# Side-chain changes in a minibinder for a YtzH-like protein

## The target surface and the starting design

The surface covered by the binder on its target, a YtzH-like protein from Bacillaceae, ran from a largely nonpolar patch near the amino terminus, across acidic helical residues, to a short loop. All structures and outcomes described here were predicted computationally, and none was tested by experiment.

Target sequence: MQLNYRDQLMLLKDILSEHESECCGSVAEYEQLERLIRSLMANAEVNDQLKQSLETIYTYCQNGKNSSDITDFIASHKGQLTQWLEDINALS

Starting binder, 76 residues: MSKKEKLLKKAPESAKEIIEAILSSNSLEEAYFNMYQVKKNSPKLSKEVVDLLIEAFKAKGNDDSKIIAKLRKRLL

Modelled complex:
């Protein structure tokens, strides 16, 4: 049984919010975000503006997953994380 | 006796429904979602209950130590 897209968005926001506030993450968390984003991108109920933000967040996840220091990577994206969370809240 | 039955026997009645939901999940995301819902619905949990919830999460094969550490911190 698969989570509905609102539950998926809630989990996505929860993980990103913790990245923003704690600057703490892991490869496993980035993979979790990637799975959520792929599912949301495939869902016709998700509007195109939100999908544009999700594509950018997906790139962030790929780069973070492959970074040499995930903590520094997250910290350097703190302003973007704030903006992405505001965008998700406005568009969902 | 199965791992599920052993976990449920250890659990206080208040935690059994939640442990069953975690054990019935079909993905890491579903199990994680159930763990998230626990804190939202029961903001004060004992260490014993938290340990049982983590054990259920791990029984589903969700054994990444960083995810588990984060969940433990969130639930306590």
């Amino acid at each position: 049984m698969q989570l509905n897209y609102r539950d998926q968005l809630m989990l996505l926001k929860d993980i990103l919010s913790e990245h923003e506030s704690e600057c703490c993450g892991s490869v496993a968390e980035y993979e979790q975000l990637e799975r959520l984003i792929r599912s949301l991108m495939a869902n016709a109920e998700v509007n195109d503006q939100l999908k544009q933000s999700l594509e950018t967040i997906y790139t962030y996840c790929q780069n973070g997953k492959n970074s040499s220091d995930i903590t520094d990577f997250i910290a350097s994206h703190k302003g973007q994380l704030t903006q992405w969370l505001e965008d998700i809240n406005a568009l969902s | 006796m199965s791992k599920k039955e052993k976990l449920l026997k250890k659990a206080p009645e208040s935690a059994k429904e939640i442990i069953e939901a975690i054990l019935s999940s079909n993905s890491l995301e579903e199990a994680y979602f159930n763990m998230y819902q626990v804190k939202k619905n029961s903001p004060k949990l004992s260490k014993e209950v938290v340990d049982l919830l983590i054990e259920a999460f791990k029984a589903k094969g969700n054994d990444d130590s960083k995810i588990i550490a984060k969940l433990r911190k969130r639930l306590l």

The binder approached mainly through helices 3 and 5. Helix 3 covered the nonpolar patch around target Leu3, Met10 and Leu11, while helix 5 faced target Asp14, Glu18, Glu22 and Glu29. Each variant carried one change to the working design, the best design up to that point, and only improvements were kept.

## Binder helices 3 and 4

The Leu52 to Ile variant was set against the starting design, and its predicted binding was about the same. Neither side chain made steady contact with the target from this position in helix 4, and the exchange preserved size and hydrophobicity. Leu52 was retained.

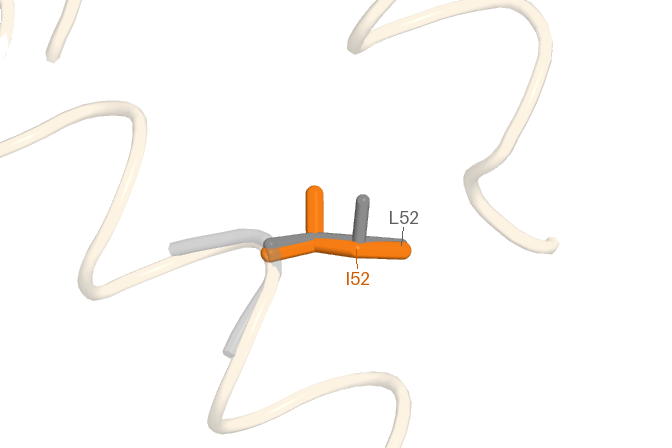
Binder Leu52 to Ile, with the old side chain gray and the new one orange; target residues, blue in the close-ups, were too distant to be drawn here. These views use one predicted model apiece and draw its polar contacts as dashes; some don't hold up in repeat predictions, and the text doesn't count them.

In helix 3, changing Phe33 to Arg weakened predicted binding. The phenyl ring had rested against target Leu3, Asp7, Met10 and Leu11, whereas the arginine variant could not be placed with confidence. A charged group was probably a poor match for this mostly nonpolar patch, and Phe33 stayed.

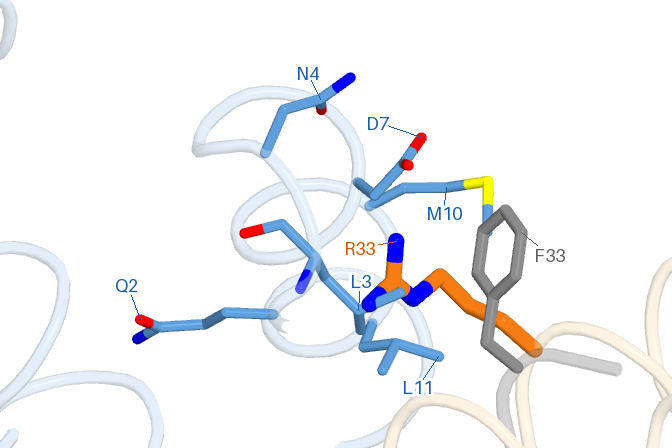
Binder Phe33 to Arg, laid onto the earlier design's pose, with target Gln2, Leu3, Asn4, Asp7, Met10 and Leu11.

Asn34 to Ile, when compared with the working design, produced tighter predicted binding and was carried forward. Neither residue touched the target steadily, so the contacts did not explain the gain. Isoleucine suits a helix better than asparagine does and may have stabilized helix 3.

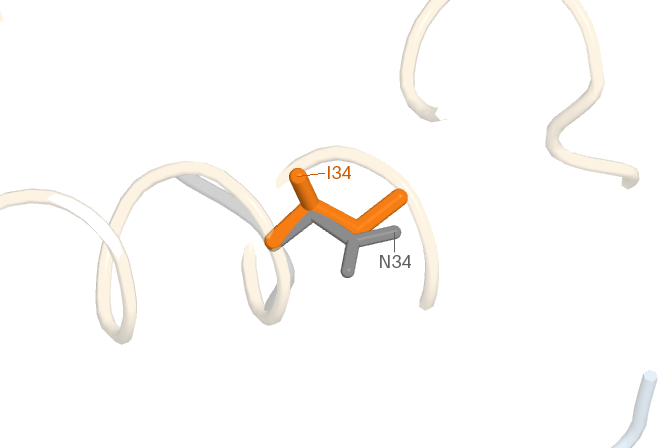
Binder Asn34 to Ile, with no target residue close enough to be drawn.

## The rim of the interface and beyond

The Asp64 to Ser variant was predicted to bind far more weakly than the working design and was set aside. From a binder loop, the aspartate had hydrogen-bonded to target Ser26 and lain against target Ala28; with serine, no reliable arrangement of the complex emerged. Serine can also form hydrogen bonds, but it may have lacked the reach or charge of the carboxylate.

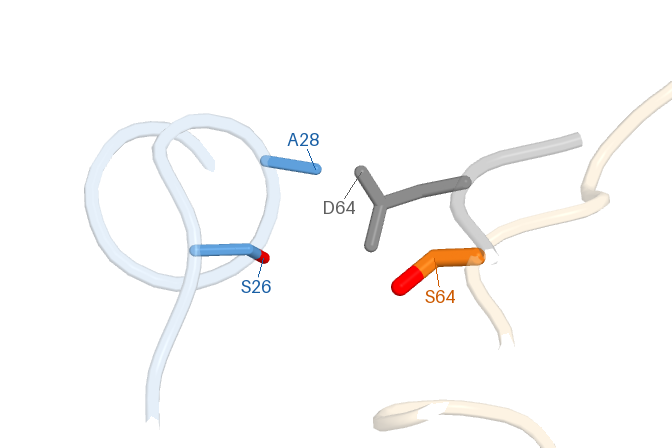
Binder Asp64 to Ser beside target Ser26 and Ala28.

At the start of helix 3, Leu28 to Pro left predicted binding essentially unchanged and was not kept. Leucine had leaned on target Gln32, while proline only grazed target Arg35, and binder Glu29 also lost its packing against target Gln32. Proline is often tolerated in the first turn of a helix, and the lost contacts apparently mattered little.

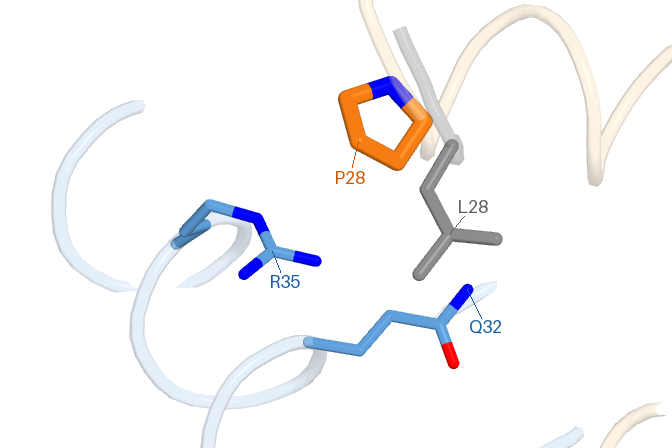
Binder Leu28 to Pro beside target Gln32 and Arg35.

Asn26 to Lys gave computed binding comparable to that of the working design. Both side chains merely brushed target Met1 from a binder loop, and the added charge found no partner on the target. Asn26 remained.

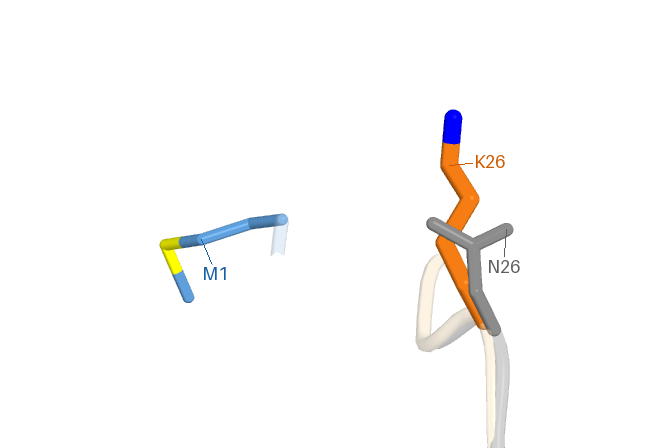
Binder Asn26 to Lys near target Met1.

The Lys73 to His variant was set against the working design and proved indistinguishable in predicted binding. This helix 5 lysine had formed a salt bridge with target Glu22 in the starting design, but that contact had since become marginal, and histidine made no lasting one. With apparently little to lose or gain, Lys73 stayed.

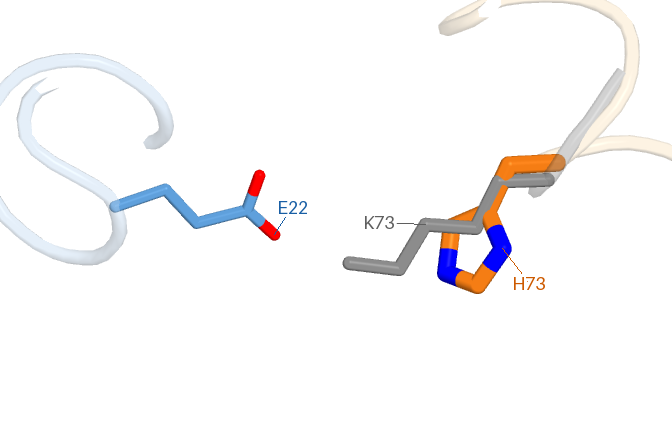
Binder Lys73 to His near target Glu22.

In helix 1, Lys9 to Ala left modelled binding much as it was and was not adopted. Neither residue engaged the target, consistent with a position outside the interface.

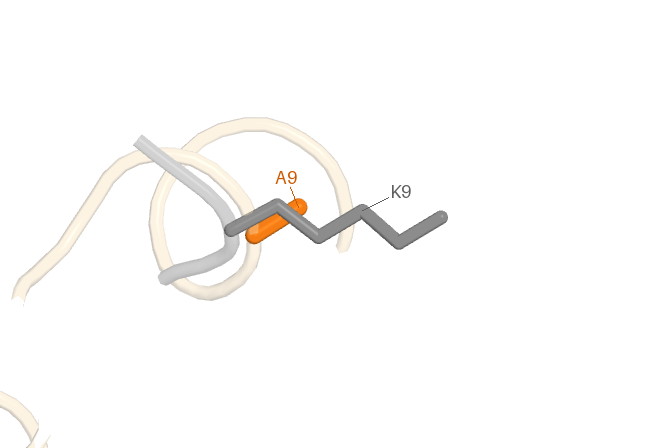
Binder Lys9 to Ala, too far from the target for any of its residues to be drawn.

## The acidic and nonpolar patches

Lys70 to Val, when compared with the working design, produced much looser predicted binding and was discarded. From helix 5, lysine had contacted target Cys24 and Glu29, hydrogen-bonding to the backbone of the former and making a salt bridge with the latter. The valine variant had no well-defined position on the target. A wholly nonpolar side chain may have been unsuited to these acidic surroundings.

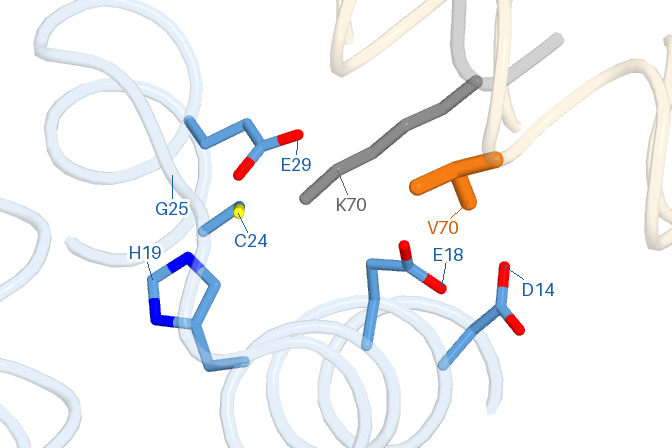
Binder Lys70 to Val among target Asp14, Glu18, His19, Cys24, Gly25 and Glu29.

The Phe33 to Lys variant was far inferior to the working design in predicted binding, and Phe33 was again retained. Without the ring against target Leu3, Asp7, Met10 and Leu11, the placement of the binder became uncertain. Together with the arginine result, this suggested that a possible charge pair with target Asp7 could not replace broad nonpolar contact.

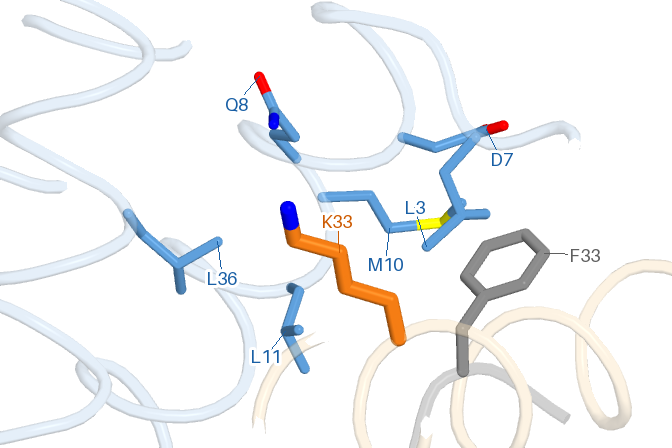
Binder Phe33 to Lys among target Leu3, Asp7, Gln8, Met10, Leu11 and Leu36.

In helix 5, Lys70 to Thr strengthened predicted binding and entered the working design. Threonine gave up the links to target Cys24 and Glu29 and settled against target Glu18. Meanwhile, binder Lys66 gained a salt bridge with target Glu18 and packing against target Gly25 and Glu29, perhaps because its shorter neighbor left it room. Since threonine and valine are nearly the same shape, the hydroxyl probably accounted for their different outcomes.

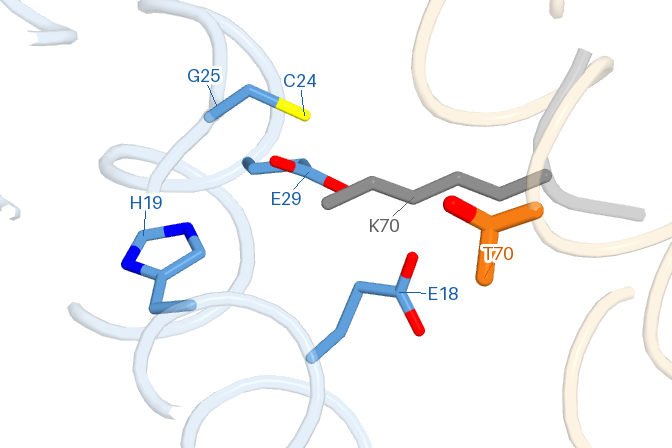
Binder Lys70 to Thr among target Glu18, His19, Cys24, Gly25 and Glu29.

## The binder loop before helix 5

Gly61 to Ala produced far looser computed binding than the working design and was rejected. Glycine had made no steady target contact, yet the alanine variant could not be positioned reliably, so direct contacts offered no explanation. Glycine permits backbone angles that are unfavorable for alanine and may have shaped the loop carrying binder Asp64.

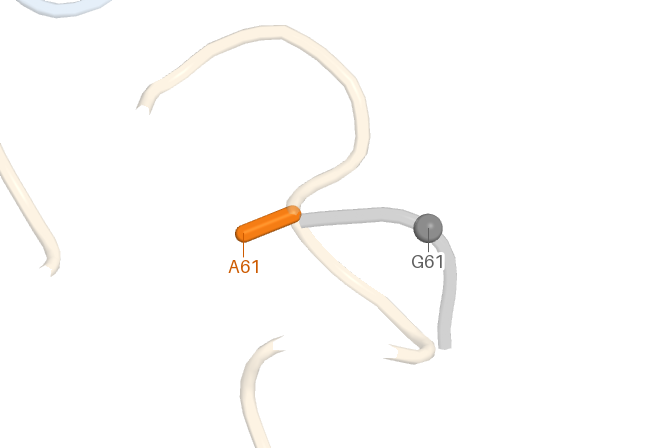
Binder Gly61 to Ala, laid onto the earlier design's pose, with no target residue near enough to be drawn.

## The target helix from Met10 to Glu18

The Tyr32 to His variant showed superior predicted binding and became the working design. Both rings reached from helix 3 to target Leu11, but the hydrogen bond moved from target Asp14 to target Gln32. Binder Glu29 also gained contact with target Leu11 and a hydrogen bond to target Gln32, while binder Phe33 lost its contact with that leucine. The smaller polar ring may have let helix 3 seat more favorably.

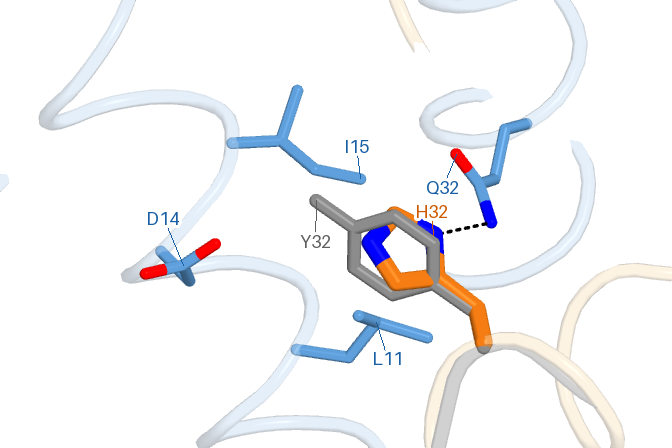
Binder Tyr32 to His with target Leu11, Asp14, Ile15 and Gln32.

In helix 5, the reversion Thr70 to Lys left predicted binding about the same, so Thr70 stayed. Threonine by then only skimmed target Glu18 and Glu29. Lysine lay against both and against target Cys24, restoring its earlier backbone hydrogen bond and salt bridge. Binder His32 gained contact with target Ile15, and binder Tyr36 traded packing against target Met10 for a hydrogen bond to target Glu18, while binder Lys66 lost its packing against target Gly25 and Glu29. Gains and losses may have cancelled, and the earlier advantage of threonine appeared to depend on the rest of the sequence.

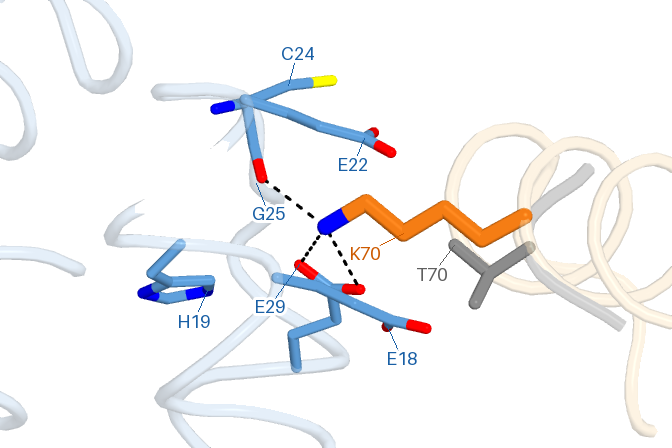
Binder Thr70 to Lys with target Glu18, His19, Glu22, Cys24, Gly25 and Glu29.

Thr70 to Tyr, when compared with the working design, produced much weaker predicted binding and was dropped. In place of the light contacts of threonine, tyrosine pressed against target Asp14 and Glu18 and hydrogen-bonded to both the side chain and backbone of that aspartate. Binder His32 also reached target Ile15. However, binder Lys66 lost its packing and salt bridge with target Glu29, and the binder's own Glu29 lost its hydrogen bond to target Gln32. The bulky ring probably disturbed interactions worth more than those it added.

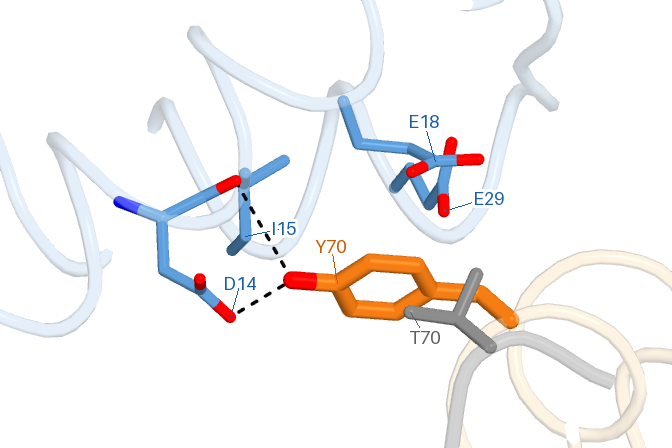
Binder Thr70 to Tyr with target Asp14, Ile15, Glu18 and Glu29.

The Tyr36 to Arg variant was set against the working design, was predicted to bind better, and was adopted. Tyrosine in helix 3 had rested on target Met10 and Asp14; arginine kept the latter contact and formed salt bridges with target Asp14 and Glu18. Elsewhere, binder Asn26, Glu29 and Glu30 gained packing against target Gln2, Arg35 and Leu3, respectively. Target Gln32 lost its contact with binder Leu28 and its hydrogen bond with binder Glu29, and binder Lys73 lost a salt bridge to target Glu18. Pairing one guanidinium group with two carboxylates a helical turn apart was the likeliest source of the gain.

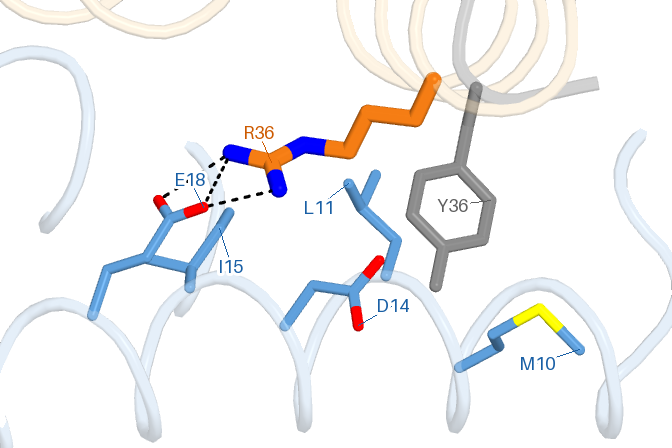
Binder Tyr36 to Arg with target Met10, Leu11, Asp14, Ile15 and Glu18.

## The target loop from Cys24 to Ser26

Near the start of helix 5, Lys66 to Ile greatly weakened predicted binding and was not kept. Lysine had stretched along target Cys24, Gly25, Ser26 and Glu29, forming salt bridges with target Glu22 and Glu29. The isoleucine variant yielded no dependable model of the complex, presumably because a branched, uncharged side chain could neither follow the loop nor pair with the acids.

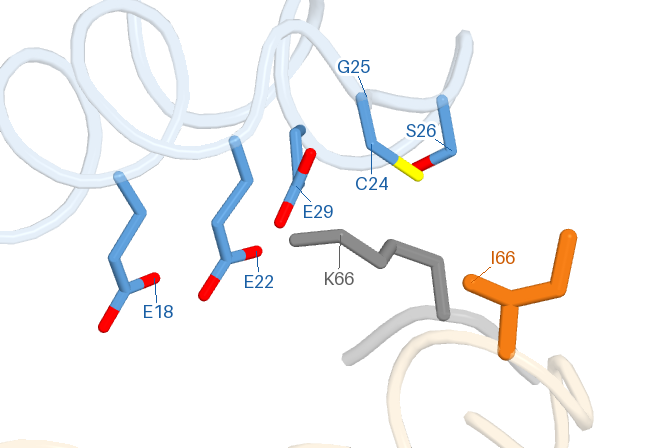
Binder Lys66 to Ile, laid onto the earlier design's pose, with target Glu18, Glu22, Cys24, Gly25, Ser26 and Glu29.

Asp64 to Gly gave far looser modelled binding than the working design, and Asp64 was retained. The change removed the side chain that hydrogen-bonded to target Ser26 and touched target Ala28, leaving the position of the binder in doubt. Glycine may also have loosened the binder loop, but the similar result with serine pointed to loss of the carboxylate as the shared cause.

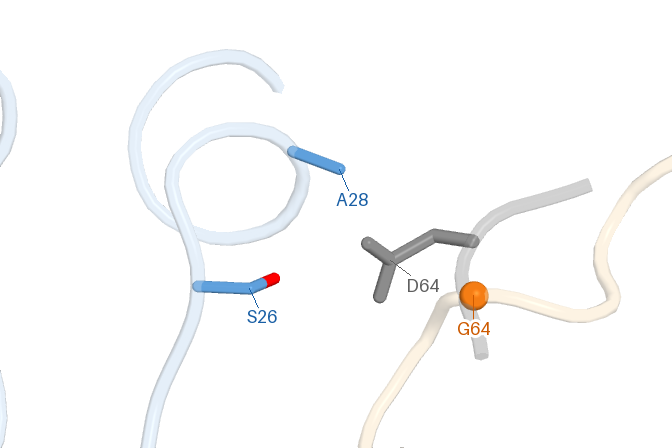
Binder Asp64 to Gly beside target Ser26 and Ala28.

## The interface as a whole

The best design combined Asn34 to Ile, Lys70 to Thr, Tyr32 to His and Tyr36 to Arg. Its predicted binding was far better than that of the starting design, and its interface was modelled with confidence.

Final binder: MSKKEKLLKKAPESAKEIIEAILSSNSLEEAHFIMRQVKKNSPKLSKEVVDLLIEAFKAKGNDDSKIIATLRKRLL

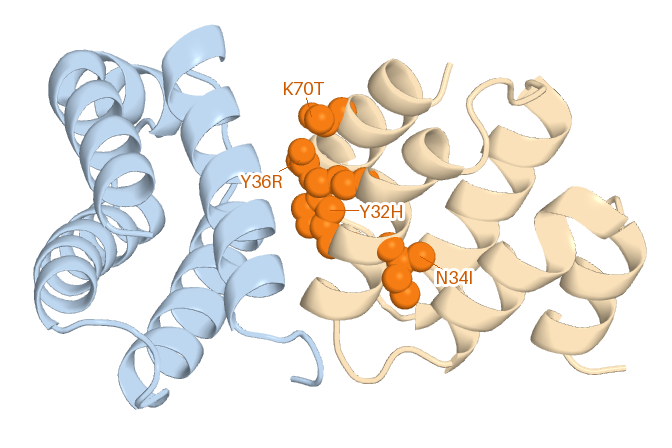
The whole final complex, with the target pale blue, the binder pale orange and the side chains that differed from the start shown as orange spheres.

The predictions favored a binder that matched each part of this mixed surface. On helix 3, they favored a large nonpolar side chain, Phe33, over target Leu3 and Met10; a compact polar ring, His32, between target Leu11, Ile15 and Gln32; and a long cation, Arg36, at target Asp14 and Glu18. Binder Glu29, which was never varied, added packing and a salt bridge to target Arg35. At the target loop, the predictions favored the carboxylate of binder Asp64 beside target Ser26, and the length and charge of binder Lys66 between target Glu22 and Glu29. Binder position 70 accepted threonine or lysine, while Ile34 and Gly61 were preferred despite making no steady target contact.

By the same predictions, the choices to avoid in the binder were a positive charge at position 33, valine or a bulky aromatic ring at 70, a shorter neutral residue at 64, a nonpolar replacement at 66, and alanine at 61.